Substitutions in a nanobody designed against bacterial acyl carrier protein

The target was a bacterial acyl carrier protein: MSVDTKVKDILLEILDIKEEDIVPTATFIDDLGATSIDLVEIFTAFENTFNVRIDSQAGGKVKTVQDAIDLVQAALTQKGAAS

The starting nanobody, numbered sequentially along the chain, was: QVQLQESGGGLVQAGGSLRLSCAASGTSRGRRTYGWYRQAPGKEREFVAAINFIYKTDYADSVKGRFTISRDNAKNTVYLQMNSLKPEDTAVYYCAVTVRPRGSYEESTYWGQGTQVTVSS

Here is the predicted structure of the unmutated complex.
């Protein structure tokens, strides 16, 4: 299962949205209606699902769905490089 | 109505592995925590493992390191991978889901029918 698909599944569980709302350019706050608490839960779910660490500064720069996917991909790449 | 169906139980030798599946059906909106519980003859039902809506996992001490819970939301299915099985793991295994609608304090818990796991020495 791809990173994109797992990210989408996480968003659908945590946010009250439809699958069609999840497009790369959608913003979490303005387009998807995410609260600050929702974002914390989303990033925690990413860490648990992908077994990676996401620091708060990097997470704070995430605005769109694509930003979140890129962040997870970067974290996975760093995890593989460190081994 | 949420309905849960367990599968994957059976007879296995000690040291072996089994993978239990629990398929959820029916309409239920909300954040979900899936759990596995077990009950041996003459004993109380005991907690085995859980995975919540942020994918945080929890395990009973007796199964830590041997059992792994996971979920596949696309299939509405939760799994229990059981490795290094021991005769004391012999029990009926039950799947449960607790659903809490977003913004509510109320929770509803639904139980499966159970699947027998028997570990022979």
């Amino acid at each position: 299962m791809s990173v994109d698909t797992k990210v989408k599944d996480i968003l659908l569980e945590i946010l009250d949205i439809k699958e069609e709302d999840i497009v790369p350019t959608a913003t979490f706050i303005d387009d998807l209606g995410a609260t600050s608490i929702d974002l914390v839960e989303i990033f925690t779910a990413f860490e648990n699902t992908f077994n990676v660490r996401i620091d708060s500064q990097a997470g704070g720069k995430v605005k769109t769905v694509q930003d979140a996917i890129d962040l997870v991909q970067a974290a996975l790449t760093q995890k593989g490089a460190a081994s | 109505q949420v309905q849960l169906q367990e599968s994957g139980g059976g007879l296995v030798q000690a040291g072996g592995s089994l993978r239990l599946s629990c398929a959820a059906s029916g309409t239920s909106r909300g954040r979900r925590t899936y759990g596995w519980y077990r009950q041996a003859p003459g004993k109380e039902r005991e907690f085995v493992a859980a995975i919540n809506f942020i994918y945080k996992t929890d395990y009973a001490d007796s199964v830590k390191g041997r059992f792994t819970i996971s979920r596949d939301n696309a299939k509405n299915t939760v799994y229990l991978q059981m490795n290094s099985l021991k005769p004391e793991d012999t029990a009926v295994y039950y799947c449960a889901v607790t659903v809490r609608p977003r913004g509510s304090y109320e929770e509803s818990t639904y139980w499966g029918q159970g699947t027998q796991v028997t570990v022979s020495s």

None of these binders was made or assayed, so all structures and binding effects are computed predictions.

Y55P, in CDR2, was predicted to weaken binding relative to the starting design, which served as the template (the best design so far). The binder's Tyr55 had rested against the target's Ile10, and with proline the complex could not be modelled reliably. Proline removes the aromatic ring and constrains the backbone, and either change may have mattered.

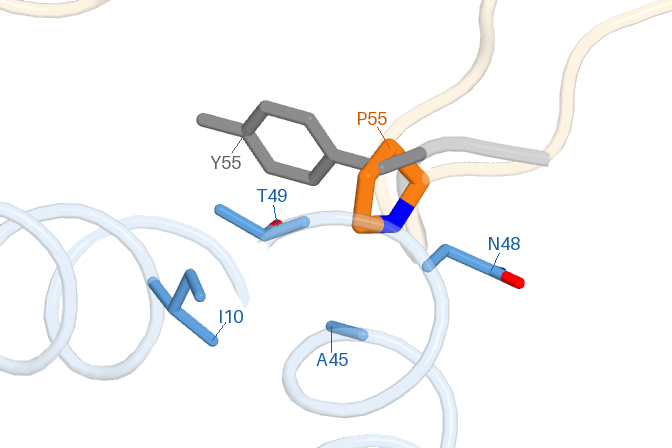
Y55P laid onto the template's pose, with the old side chain gray, the new one orange, and target Ile10, Ala45, Asn48 and Thr49 blue. Each close-up shows one of several predicted models, with close polar atoms joined by dashes; the discussion ignores those that don't recur across predictions.

With R31L, in CDR1, predicted affinity decreased. The binder's Arg31 had formed salt bridges with target Asp38 and Glu41 and a hydrogen bond to the backbone of target Ile14. A leucine side chain can do none of this, which probably explains why no dependable binding mode emerged.

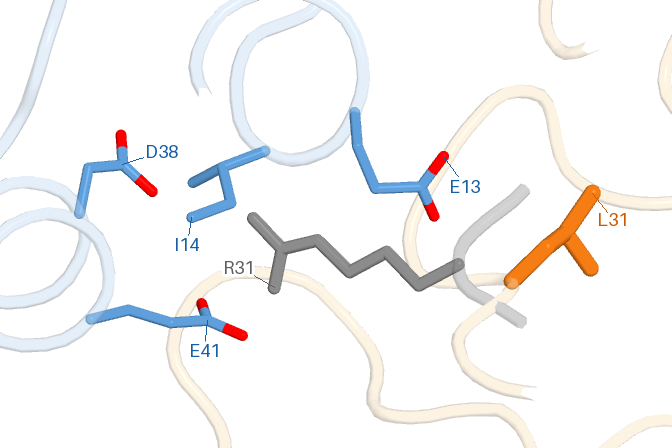
R31L beside target Glu13, Ile14, Asp38 and Glu41.

I54T, in CDR2, was predicted to be harmless, though it brought no gain and was not kept. Like isoleucine, threonine lay against target Glu41 and Ala45 and hydrogen-bonded through its backbone to target Asn48, and it also touched target Thr44. A smaller, more polar beta-branched residue apparently served as well.

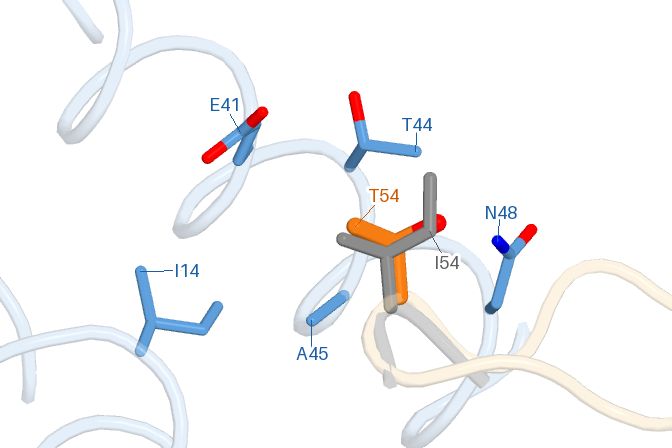
I54T among target Ile14, Glu41, Thr44, Ala45 and Asn48.

The Y55S variant was expected to be a weaker binder than the template. Its placement on the target was uncertain, and serine was presumably too short to replace the tyrosine ring against target Ile10.

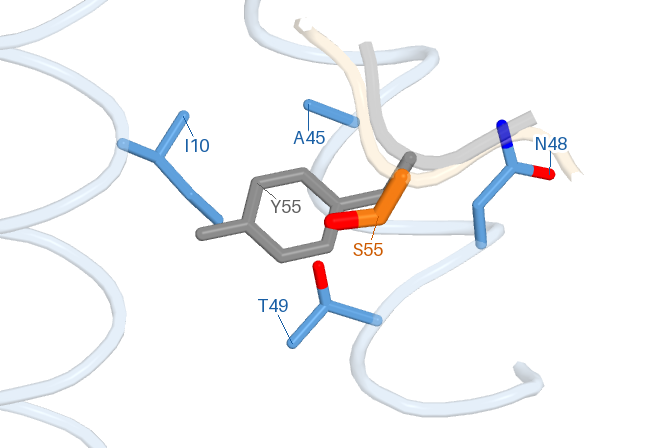
Y55S overlaid on the template's pose, near target Ile10, Ala45, Asn48 and Thr49.

Y55D was predicted to be harmful, and it gave no trustworthy model of the complex. Aspartate offers little nonpolar surface to target Ile10, and its negative charge may also have been unwelcome on this acidic face.

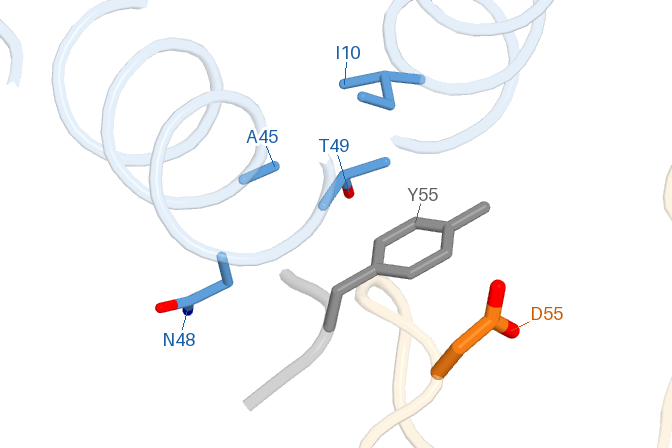
Y55D with target Ile10, Ala45, Asn48 and Thr49.

Y55L lowered predicted affinity. Leucine would ordinarily be a reasonable partner for the target's Ile10, yet the binding mode became unclear. This suggested that hydrophobicity alone was insufficient, and that the ring's breadth or flatness mattered.

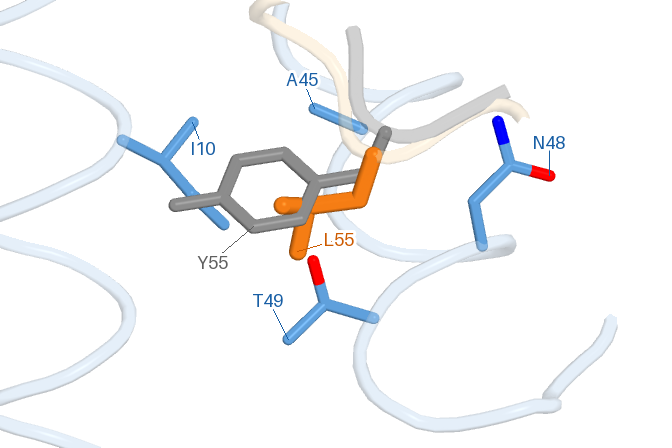
Y55L placed on the template's pose, facing target Ile10, Ala45, Asn48 and Thr49.

G30D, in CDR1, left predicted affinity about the same and was not carried forward. Glycine and aspartate each only grazed target Glu13. The binder's nearby Arg32 gained a salt bridge to that glutamate, without an evident net benefit.

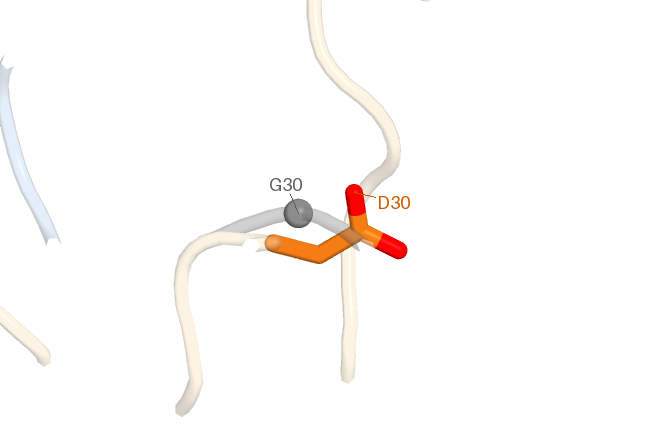
G30D, with no target residue near enough to be drawn.

Y55R was predicted to weaken binding. The model could not settle on a complex once arginine replaced the ring on target Ile10. Positive charge might seem suited to an acidic target, but local packing appeared to matter more here.

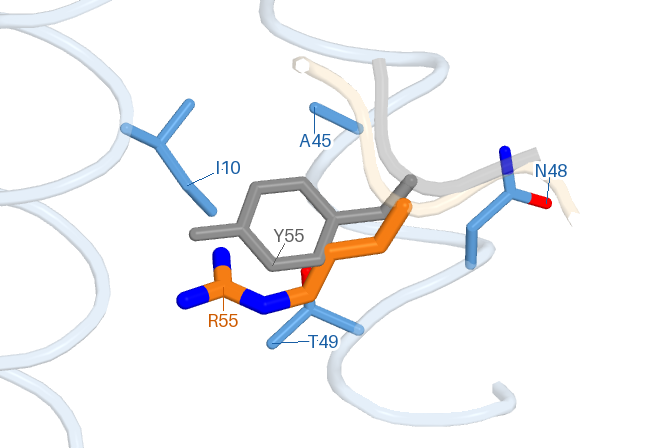
Y55R superimposed on the template's pose, with target Ile10, Ala45, Asn48 and Thr49.

Y55H was expected to give a weaker binder, and its contacts could not be assigned reliably. Histidine is aromatic, but its smaller, more polar ring was probably a poor cover for target Ile10.

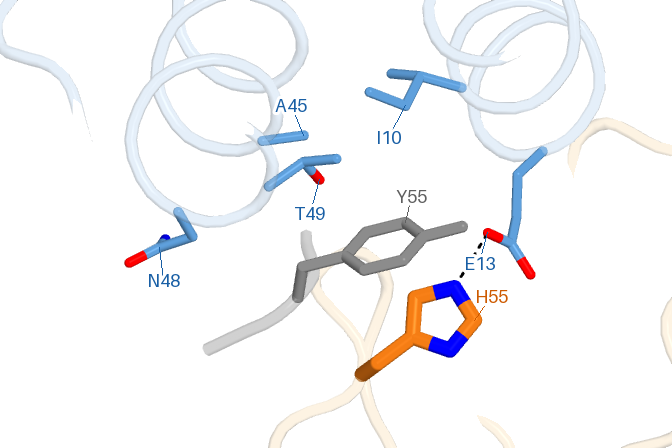
Y55H near target Ile10, Glu13, Ala45, Asn48 and Thr49.

F53T, in CDR2, was predicted to be harmful. The binder's Phe53 had nestled against target Glu13, Ile14 and Glu41, spanning helical stretches far apart in sequence. Threonine likely lacked that reach, and the variant had no well-defined placement.

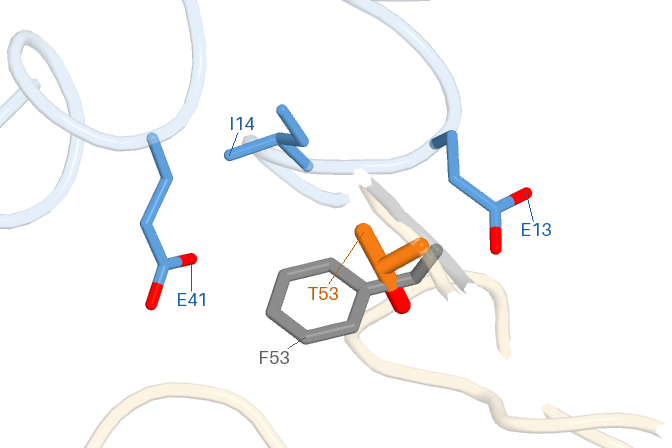
F53T beside target Glu13, Ile14 and Glu41.

For Y55N, predicted affinity decreased, and no convincing complex was found. Asparagine resembles aspartate without the charge, so lost packing against target Ile10 was a likelier common cause than repulsion.

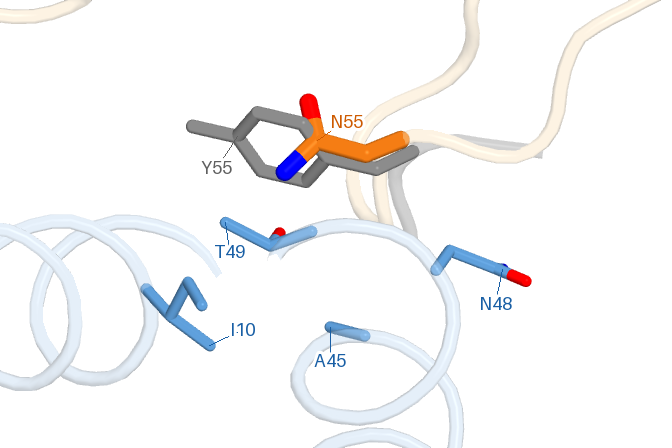
Y55N laid over the template's pose, near target Ile10, Ala45, Asn48 and Thr49.

F53N was predicted to weaken binding. Without the phenyl ring against target Glu13, Ile14 and Glu41, the binder's position was in doubt. As with threonine, a small polar group seemed a poor match for the isoleucine and the nonpolar stems of the glutamates.

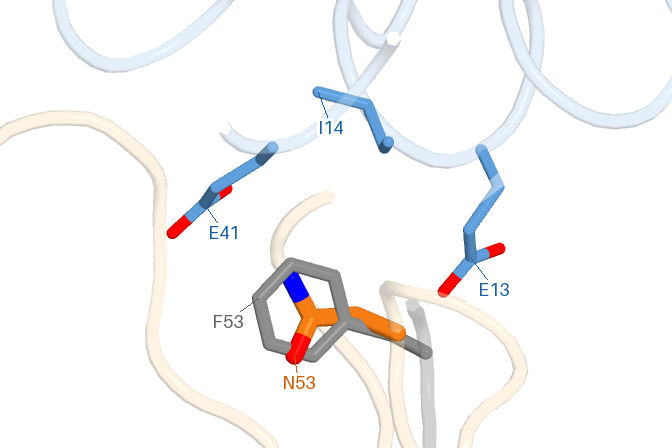
F53N with target Glu13, Ile14 and Glu41.

R32Y, in CDR1, was predicted to be roughly neutral, so the starting design remained the template. The hydrogen bond to target Glu13 survived, as it came from the binder's backbone. The binder's Arg102 also picked up a hydrogen bond to the backbone of target Leu15, to no clear advantage.

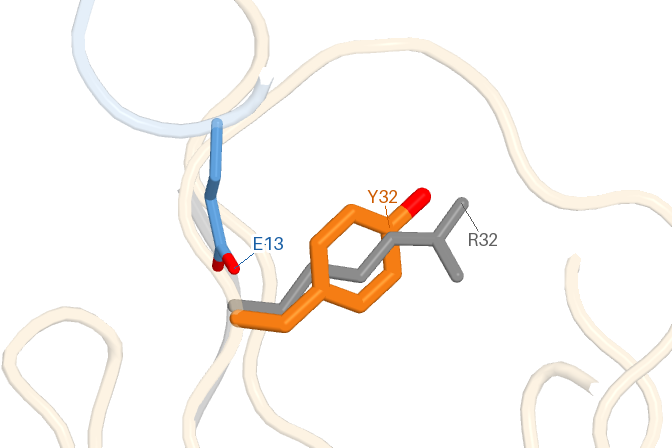
R32Y next to target Glu13.

Y55W was predicted to strengthen binding greatly, and this variant became the template. Tryptophan kept the contact with target Ile10 and extended it to target Glu13, while the binder's Arg32 gained a salt bridge to Glu13. That bridge had also appeared with G30D without helping, so the broader indole ring was the more plausible source of the gain. A need for a large aromatic surface would also account for the other results at position 55.

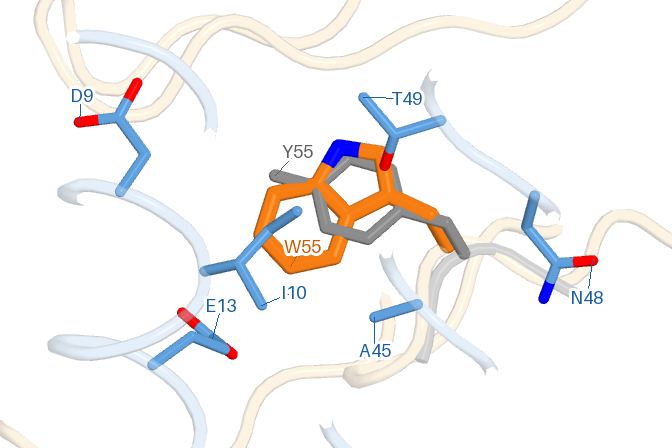
Y55W among target Asp9, Ile10, Glu13, Ala45, Asn48 and Thr49.

With R32N on the Y55W template, predicted affinity decreased sharply. The binder's Arg32 had held target Glu13 by a backbone hydrogen bond and a salt bridge, whereas asparagine hardly reached it. The binder also lost the hydrogen bond from Arg31 to the backbone of target Ile14 and the salt bridge from Arg102 to target Asp38. Since tyrosine had been tolerated here, a bulky side chain may have helped to hold the loops in place.

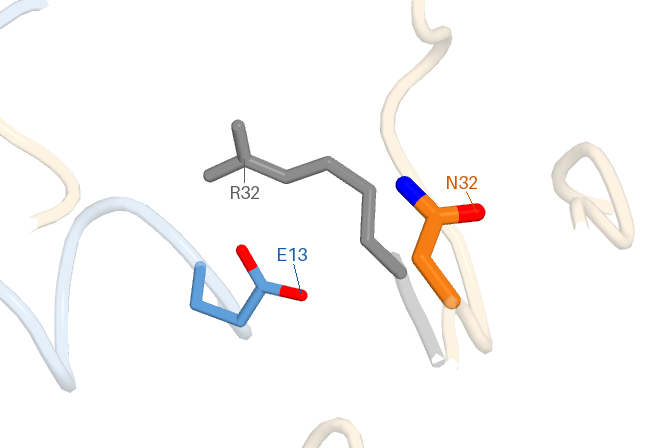
R32N next to target Glu13.

F53N, repeated on the Y55W template, was expected to give a much weaker binder. Removing the ring that lay on target Glu13, Ile14 and Glu41 again left the complex unresolved. The binder's Trp55 evidently could not compensate.

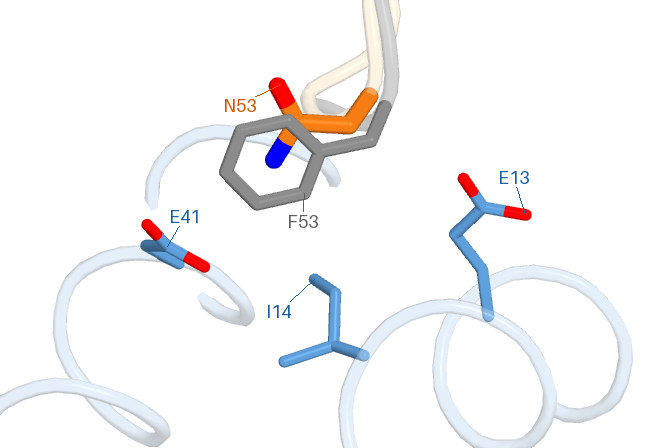
F53N near target Glu13, Ile14 and Glu41.

R102F, in CDR3, was predicted to be helpful, making Y55W+R102F the template. Arginine had leaned on target Leu15 and Asp16 and formed a salt bridge with target Asp38. Phenylalanine gave up the bridge but lay along target Glu13, Ile14, Leu15 and Asp16, where a helix runs into a loop. The wider packing seemingly outweighed the ion pair, perhaps because charged groups pay a price for shedding water.

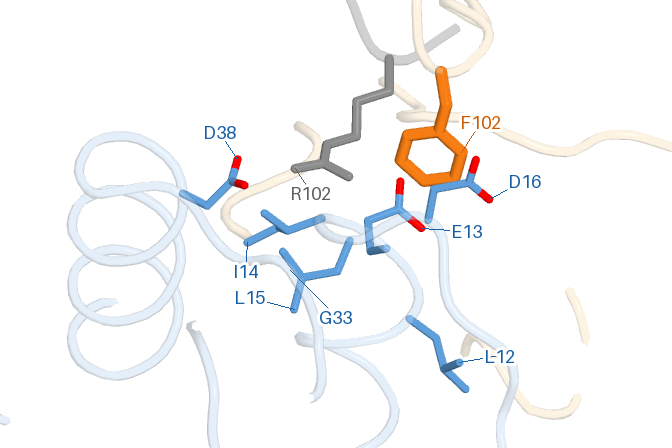
R102F with target Leu12, Glu13, Ile14, Leu15, Asp16, Gly33 and Asp38.

When R32Y was added to Y55W+R102F, predicted affinity increased, and the substitution joined the template. Tyrosine retained the backbone hydrogen bond to target Glu13 but not the salt bridge. Meanwhile the binder's Arg29 traded its salt bridge with target Asp16 for hydrogen bonds to the backbone of target Leu12 and Leu15. Tyrosine's own contacts did not explain the gain, which may have come from this rearrangement. The same substitution had been neutral on the starting design, so its value appeared to depend on the background.

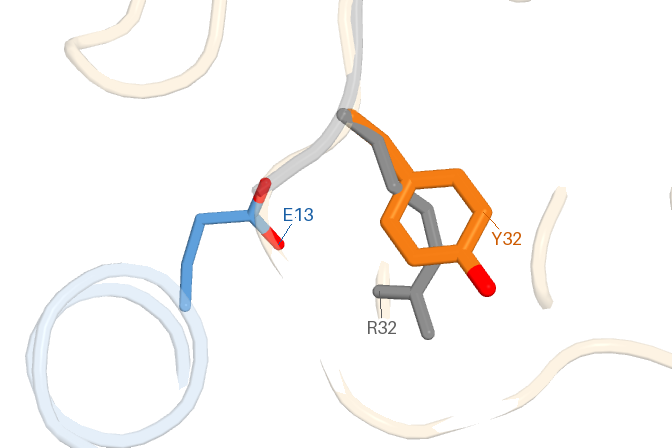
R32Y beside target Glu13.

The reversion F102R was predicted to weaken binding severely, and the template kept phenylalanine. The ring had covered target Ile14, Leu15 and Asp16. Arginine still touched Asp16 and hydrogen-bonded to the target backbone from Leu12 through Leu15. However, the binder's Arg29 lost its bond to target Leu15, and its Arg31 and Phe53 no longer packed against target Ile14. The restored arginine may have competed with the binder's Arg29 for the same backbone and disturbed the surrounding fit.

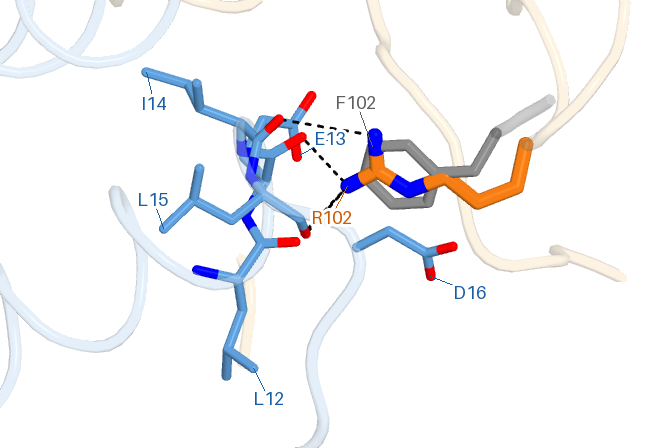
F102R along target Leu12, Glu13, Ile14, Leu15 and Asp16.

The best design overall was R32Y+Y55W+R102F, which had a confidently modelled interface and was expected to be a far stronger binder than the start: QVQLQESGGGLVQAGGSLRLSCAASGTSRGRYTYGWYRQAPGKEREFVAAINFIWKTDYADSVKGRFTISRDNAKNTVYLQMNSLKPEDTAVYYCAVTVRPFGSYEESTYWGQGTQVTVSS

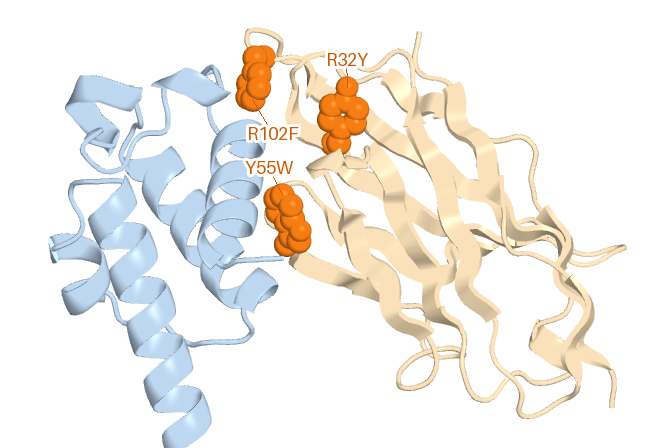
The final complex, with the target pale blue, the binder pale orange, and the R32Y, Y55W and R102F side chains as orange spheres.

For this target, the predictions favored large aromatic side chains over the stretch from Ile10 to Asp16. The binder's Trp55 covered target Ile10 and Glu13, its Phe53 spanned target Glu13, Ile14 and Glu41, and its Phe102 lay on target Ile14, Leu15 and Asp16. Polar contacts surrounded these rings. The binder's Arg31 paired with target Asp38 and Glu41, and its Arg29 bonded to the target backbone at Leu12, Leu15 and Ile17. Framework residues Arg71 and Asn73 engaged target Glu13, although they, like Arg29, were never varied. Binder position 32 seemed to need bulk, with tyrosine preferred once Trp55 and Phe102 were present, while position 54 tolerated threonine and position 30 aspartate.

The predictions disfavored small polar residues at binder position 53, everything tried at 55 other than tyrosine and tryptophan, leucine at 31 and asparagine at 32. They also argued against choosing arginine merely because the target is acidic: it was favored at 31, where it met carboxylates directly, but aromatic rings did better at 55 and 102.